Mutating a minibinder against a gp53-like domain

Our target is a gp53-like domain-containing protein from Enterobacteriaceae.

Target sequence: MSFFSSNMSTNGYSKLPGGLIIQWGWFAVDTTNGVVSNKYVNLPIAMPTALLSVIAMFSTQDPSVRYVGFNTALTSRSQVNFTYVTPTTNSIFFIVMGC

Starting binder: GNIYDVNVNALLGDDGLVINQSFRMDVPLSPEEFTKKMIKVMKKYAPKFLKILKMKPSKKRKKEMEKVDKEMYKDMMKELKQ

Backbone model:
């Protein structure tokens, strides 16, 4: 079983006591050719009340040319608009917290 | 090891972003292992976040959230470097 294949099935969420929810996943991105790009990514489930935190990261050999963030104005309880720059194809990994 | 460039942004409902942190680490963890360790620490702090969510939106709530997030960040660094 390859590690890559099992990561394709790892998007998920965990509901915690008291209504806090942690969700996680990843998605592929193509080169942005020096321009900021964006992608809408659906959460495994919609947060019932609020999205509280977004964490995003690249796994990379050269982070000086890769950046990831998110656009709060285009992000909702069910969907994050990630913004990013990458000179190659890559994967962005995310963790969100909310309620 | 793998190099991870992590951006942490905290939203607080209608109050907008409270926290913005970035860090870079070179650790011998797969992306799955890295993510699992981060989730483990986030679960540890869940009760403190729930207490803050019960507060009315205010500058005090924003400051309490920042305090808990800084504590969680410290533990996250410790967990990831084990």
């Amino acid at each position: 079983m390859s590690f890559f294949s099992s990561n394709m099935s790892t998007n998920g969420y965990s509901k915690l006591p008291g209504g806090l929810i942690i969700q996680w996943g990843w998605f592929a991105v193509d080169t942005t050719n020096g321009v900021v790009s964006n992608k809408y990514v659906n959460l495994p489930i919609a947060m019932p009340t609020a999205l509280l935190s977004v964490i995003a990261m690249f796994s990379t050999q050269d982070p000086s040319v890769r950046y990831v963030g998110f656009n709060t104005a285009l992000t909702s309880r069910s969907q994050v608009n990630f913004t990013y720059v990458t000179p190659t194809t890559n994967s962005i990994f995310f963790i969100v917290m909310g309620c | 090891g793998n190099i991870y460039d992590v951006n942490v942004n905290a939203l607080l409902g209608d109050d907008g972003l409270v926290i913005n942190q970035s860090f870079r680490m070179d650790v011998p963890l797969s992306p799955e292992e890295f993510t699992k360790k981060m989730i483990k620490v986030m679960k540890k702090y869940a009760p403190k976040f729930l207490k803050i969510l019960k507060m009315k939106p205010s500058k005090k709530r924003k400051k309490e959230m920042e305090k808990v997030d800084k504590e969680m960040y410290k533990d996250m660094m410790k967990e990831l470097k084990q």

Nothing here is measured in a lab: every structure and every effect is a computational prediction.

1. We begin by changing binder alanine 10 to phenylalanine. The alanine, in the binder's first strand, only grazes target Leu52 and Ser53. Under this variant, interaction with the target is predicted to be strongly favoured. The ring rests against Ser53, probably covering surface that a methyl group leaves open. This becomes the parent sequence, on which we build.

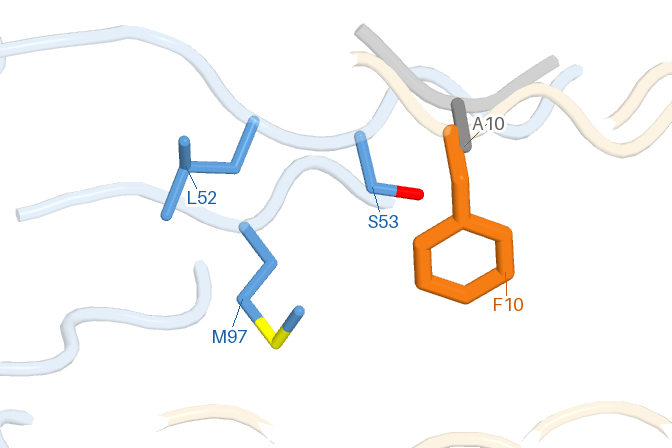
Alanine 10 to phenylalanine near Leu52, Ser53 and Met97, with the old side chain gray, the new one orange and target residues blue. Dashes in these pictures mark polar contacts in a single prediction; the text counts only contacts that most of the models share.

2. On the same strand, we take asparagine 7 to alanine. Asn7 makes a backbone hydrogen bond with target Ala56. Assuming the binder acquires this mutation, the modelled complex is far less stable. No reliable binding arrangement emerges, so we cannot read off new contacts. Alanine retains the backbone groups, which suggests that the asparagine side chain matters too. We keep Asn7.

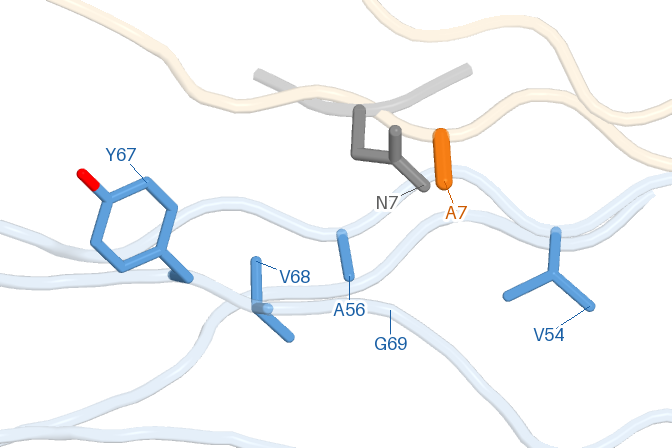
Asparagine 7 to alanine, with target Val54, Ala56 and Val68.

3. Now to the binder's first helix, and threonine 35 to methionine. The threonine touches target Ile95. It would seem that this mutation leaves predicted affinity higher. Methionine reaches Met57 and Phe93 as well as Ile95, and its long, flexible, nonpolar chain plausibly suits this greasy patch. Met35 joins the parent sequence.

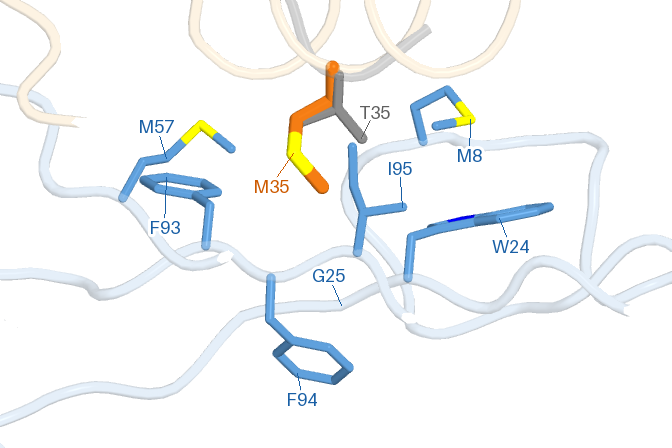
Threonine 35 to methionine among target Met57, Phe93 and Ile95.

4. This step combines tyrosine 4 to phenylalanine, asparagine 7 to threonine and asparagine 9 to serine. Along the binder strand, Tyr4 touches target Ser59, Asn7 bonds to Ala56 and now touches Val68, and Asn9 bonds to Ser53 and Val54 beside Phe70. When binding is assessed, the variant is predicted to bind less strongly than the parent sequence. Phe4 still meets Ser59, Thr7 trades its packing against Val68 for a hydrogen bond to that residue's backbone, and Ser9 loses a side-chain bond to Val54. This step alone cannot assign blame, and we adopt none of them.

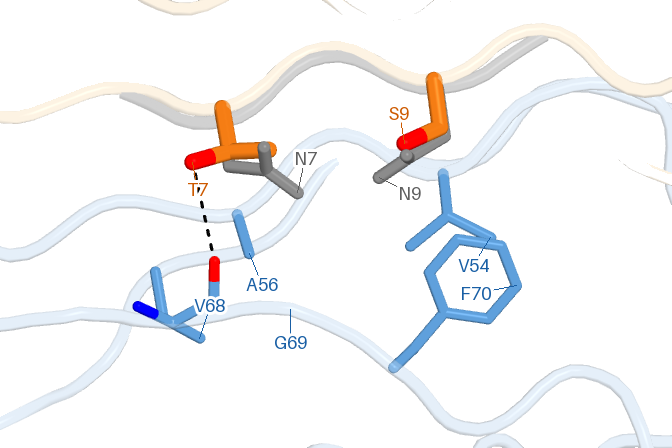
Asparagine 9 to serine and asparagine 7 to threonine, with target Val54, Ala56, Val68 and Phe70.

5. We try asparagine 9 to serine by itself. Both the backbone and the side chain of Asn9 bond to target Val54. With this mutation included, the binder is expected to track the parent sequence closely. Serine keeps the backbone bonds and the Phe70 contact, so the lost side-chain bond looks dispensable. The parent sequence stands.

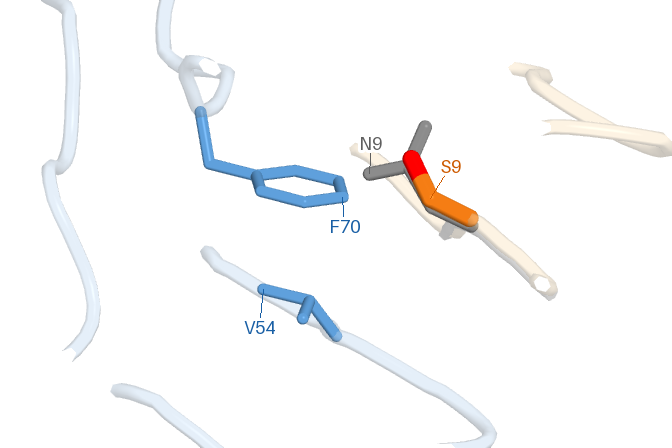
Asparagine 9 to serine beside target Val54 and Phe70.

6. Here asparagine 9 to serine comes with lysine 36 to glutamate and leucine 53 to tyrosine. Asn9 pairs with target Val54, while on the helix Lys36 touches target Met8 and Leu53 touches Leu52. Given these mutations, the binder is predicted to bind better. Ser9 keeps the strand pairing, Glu36 makes no lasting contact, and Tyr53 spreads across target Ala50, Leu52 and Cys99. The ring's wider coverage is an appealing explanation, but neither helix mutation is tested alone. All three enter the parent sequence.

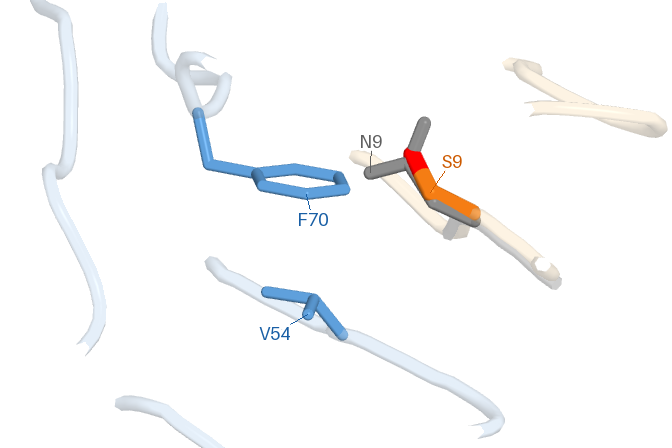
Asparagine 9 to serine, with target Val54 and Phe70 drawn.

7. Next come tyrosine 4 to phenylalanine, asparagine 7 to threonine and glycine 13 to lysine. Tyr4 lies against target Met57 and Ser59, Asn7 meets Ala56 and Val68, and Gly13 has no persistent partner. Under this variant, predicted interaction with the target is essentially unaffected. Phe4 keeps the tyrosine's contacts, Thr7 again bonds to the Val68 backbone, and Lys13 reaches the backbone of target Thr72 and Thr75. Gains and losses may be cancelling. We leave the parent sequence alone.

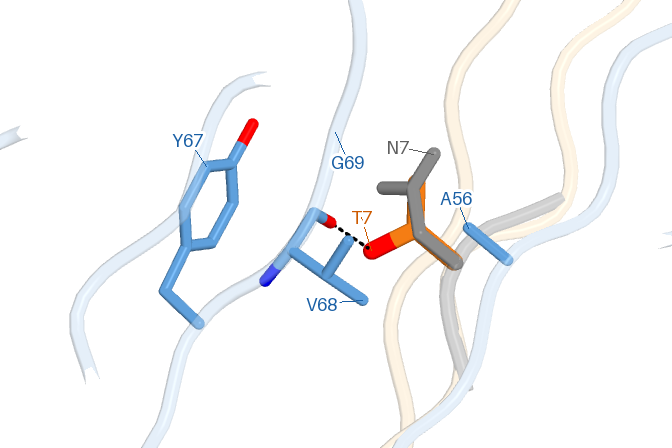
Asparagine 7 to threonine near target Ala56, Val68 and Gly69.

8. We now isolate asparagine 7 to threonine, at the residue that pairs with target Ala56 and leans on Val68. Assuming the binder acquires only this, the modelled complex is much less stable. Thr7 makes its hydrogen bond to Val68, but the packing there goes, as do the contacts of binder Ile3 with target Thr60 and binder Leu17 with Phe70. The branched side chain may seat the strand differently. By inference, Phe4, Lys13 or both compensate in step 7. Asn7 stays.

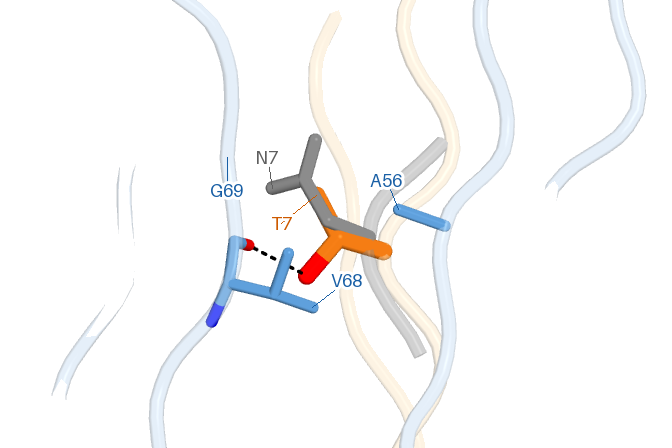
Asparagine 7 to threonine, with target Ala56, Val68 and Gly69.

9. Back on the helix, we change lysine 43 to glutamate. The lysine lies against target Leu16 and Ile22. It would seem that reversing the charge leaves predicted affinity about where it was. Glutamate touches the same residues, so the contact probably depends on the carbon stem that both side chains share. We retain lysine.

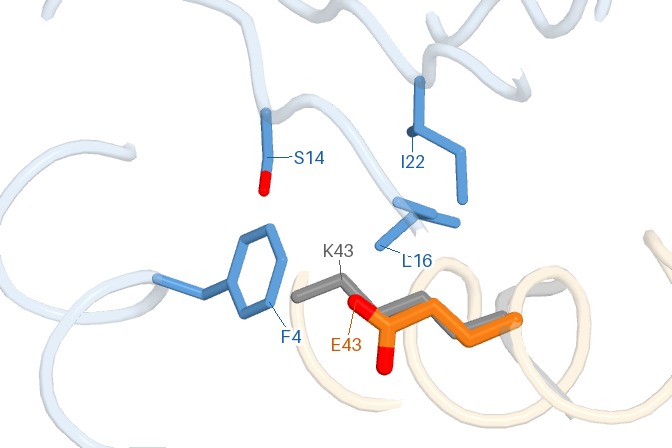
Lysine 43 to glutamate beside target Leu16 and Ile22.

10. We take methionine 35 back to threonine. Met35 spans target Met57, Phe93 and Ile95. On assessment, this variant is predicted to bind far less strongly than the parent sequence. Threonine touches Ile95 and Met8 but gives up Met57 and Phe93. As in step 3, the short, polar side chain appears to underfill the patch, and Met35 remains.

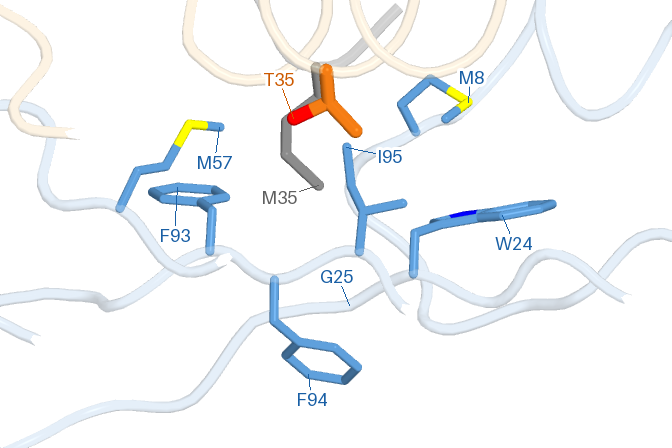
Methionine 35 to threonine, with target Met8, Met57, Phe93 and Ile95.

11. In the first strand, we change valine 6 to leucine. The valine rests on target Met57. As long as leucine is included, the binder is expected to underperform the parent sequence badly. Leu6 still touches Met57, but binder Ile3, Asn7 and Leu17 lose their packing against target Thr60, Val68 and Phe70, respectively. Valine favours strand geometry, and the larger leucine may disturb the pairing. We keep valine.

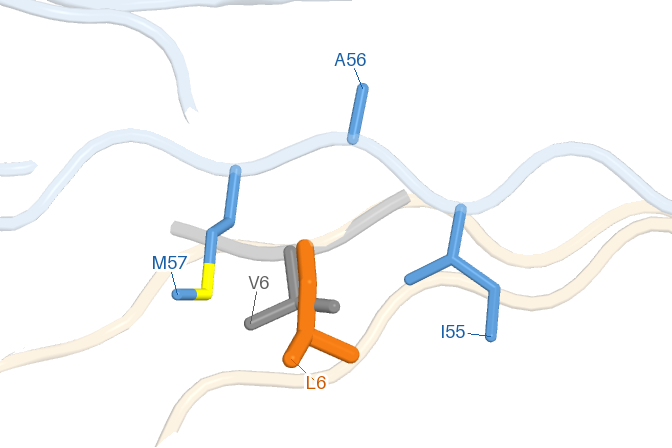
Valine 6 to leucine near target Ile55, Ala56 and Met57.

12. Near the start of the helix, we change glutamate 32 to proline. The glutamate touches target Met8. If the binder is given proline, it will likely bind worse, the prediction says. The Met8 contact survives, but further along the helix, Ala46 and Pro47 lose touch with target Leu20. The helix may sit a little differently, though the local contacts offer no clear cause. Glu32 stays.

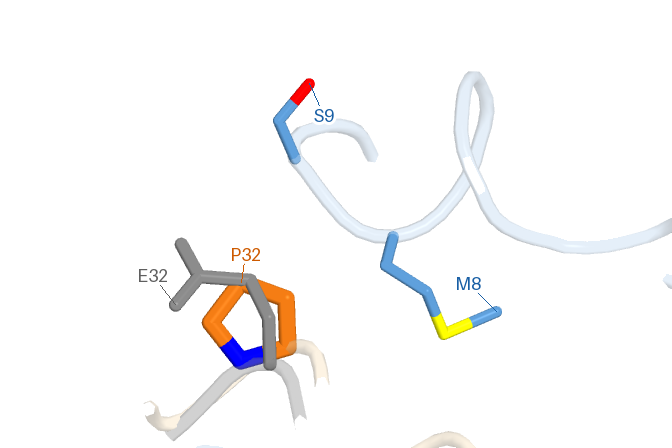
Glutamate 32 to proline beside target Met8 and Ser9.

13. In the binder's second strand, we change leucine 17 to isoleucine. Leu17 touches target Phe70. Under this variant, modelled interaction with the target is about unchanged. Isoleucine keeps Phe70 and adds Thr72, so either nonpolar shape seems to serve. The parent sequence keeps leucine.

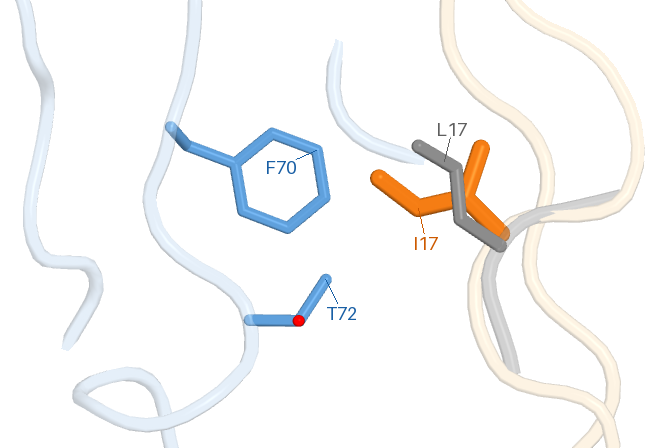
Leucine 17 to isoleucine, with target Phe70 and Thr72.

14. We return to the helix residue beside target Met8, changing glutamate 32 to isoleucine. Assuming the binder acquires this mutation, the predicted complex is far less stable. Isoleucine touches target Met8 and Ser9, while the binder's strands lose packing against Thr60, Val68 and Phe70. Both proline and isoleucine remove a charged, helix-friendly residue, which may be the common cost. We retain glutamate.

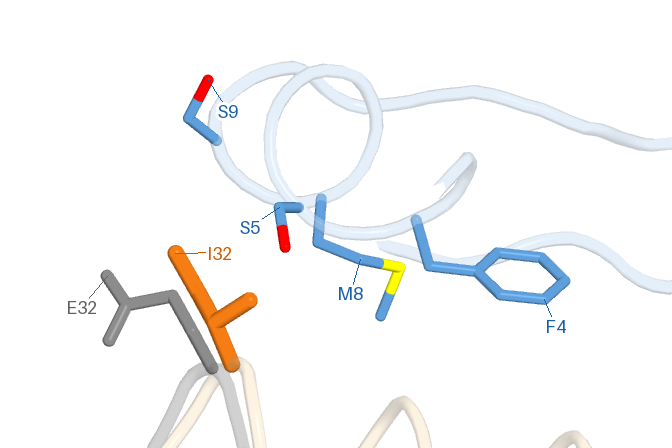
Glutamate 32 to isoleucine near target Met8 and Ser9.

15. Now we try methionine 35 to leucine, where methionine meets target Met57, Phe93 and Ile95. It would seem that leucine leaves predicted affinity much lower. It touches those very same residues, so the partners alone cannot explain the drop, although strand contacts with target Thr60, Val68 and Phe70 disappear. Threonine and leucine both branch, and perhaps this patch needs methionine's slender reach. Met35 stays.

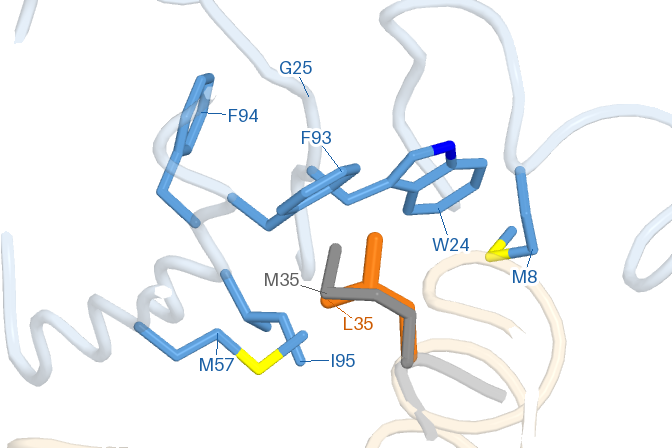
Methionine 35 to leucine among target Met57, Phe93 and Ile95.

16. We change asparagine 7 to tyrosine, again at the residue facing target Ala56 and Val68. Assessed for binding, the variant is predicted to be far weaker than the parent sequence. The backbone bond holds, but the ring lies against Gly69 and Phe70 instead of Val68, and binder Leu17 loses Phe70. With smaller, branched and larger replacements all faring poorly, asparagine's particular size and polarity seem to fit, and we keep it.

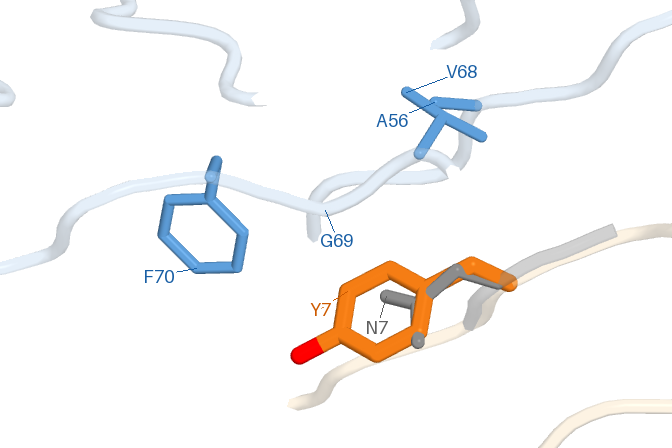
Asparagine 7 to tyrosine, with target Ala56, Val68, Gly69 and Phe70.

17. On the helix, we change glutamate 36 to tryptophan. Glu36 has no regular partner on the target. With tryptophan included, the binder is expected to track the parent sequence closely. The ring reaches target Phe3, Phe4 and Met8, but this stretch near the chain's end may be too mobile to reward the contact. We do not adopt it.

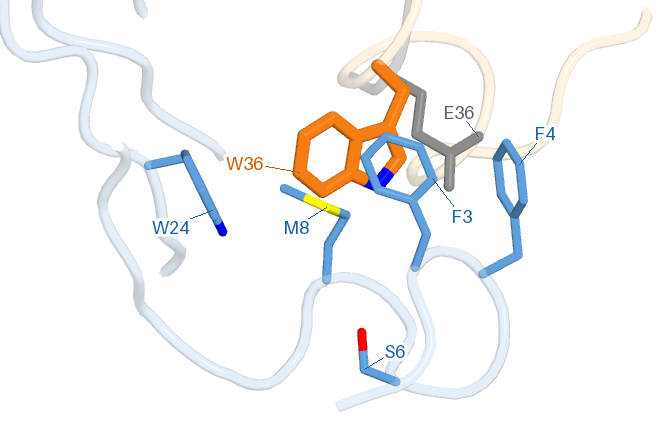
Glutamate 36 to tryptophan near target Phe3, Phe4 and Met8.

The best design overall comes from step 6. It carries Ser9, Phe10, Met35, Glu36 and Tyr53, and its confidently modelled interface is predicted to be far better than the starting one.

Final binder: GNIYDVNVSFLLGDDGLVINQSFRMDVPLSPEEFMEKMIKVMKKYAPKFLKIYKMKPSKKRKKEMEKVDKEMYKDMMKELKQ

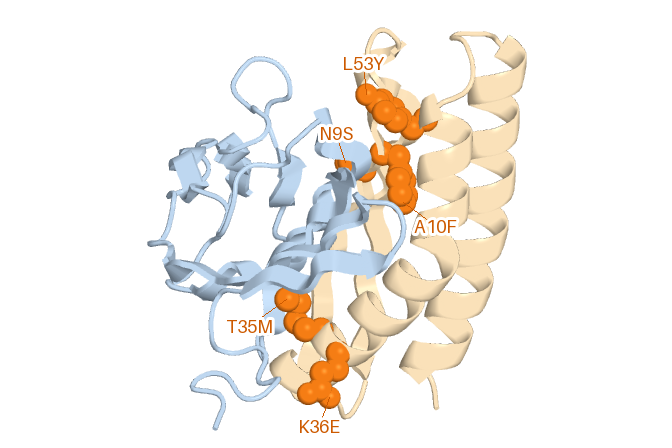
The whole final complex, with the target pale blue, the binder pale orange and side chains that differ from the start as orange spheres.

So what does this target want? The predictions favour a binder strand whose residues 3 to 11 pair, backbone to backbone, with the target stretch from Thr60 to Leu52. Along it they favour compact valine at 6, asparagine at 7 and the large phenylalanine ring at 10. Position 9 accepts asparagine or serine, and position 17, next to target Phe70, accepts leucine or isoleucine.

They also favour a helix that covers the target's nonpolar face, with methionine at 35 against Met57, Phe93 and Ile95. Binder Phe34, Met38, Ile39, Met42, Phe49 and Leu50 extend that cover, though we never vary them. Tyrosine suits position 53, with the caveat that it arrives in company. Glutamate is preferred at 32, while 43 takes either charge and 36 tolerates glutamate or tryptophan.

The predictions argue against leucine at 6, alanine, threonine or tyrosine at 7, proline or isoleucine at 32, and threonine or leucine at 35. In these models, an added contact is no guarantee of a gain, and even a conservative mutation can be costly where the fit seems close.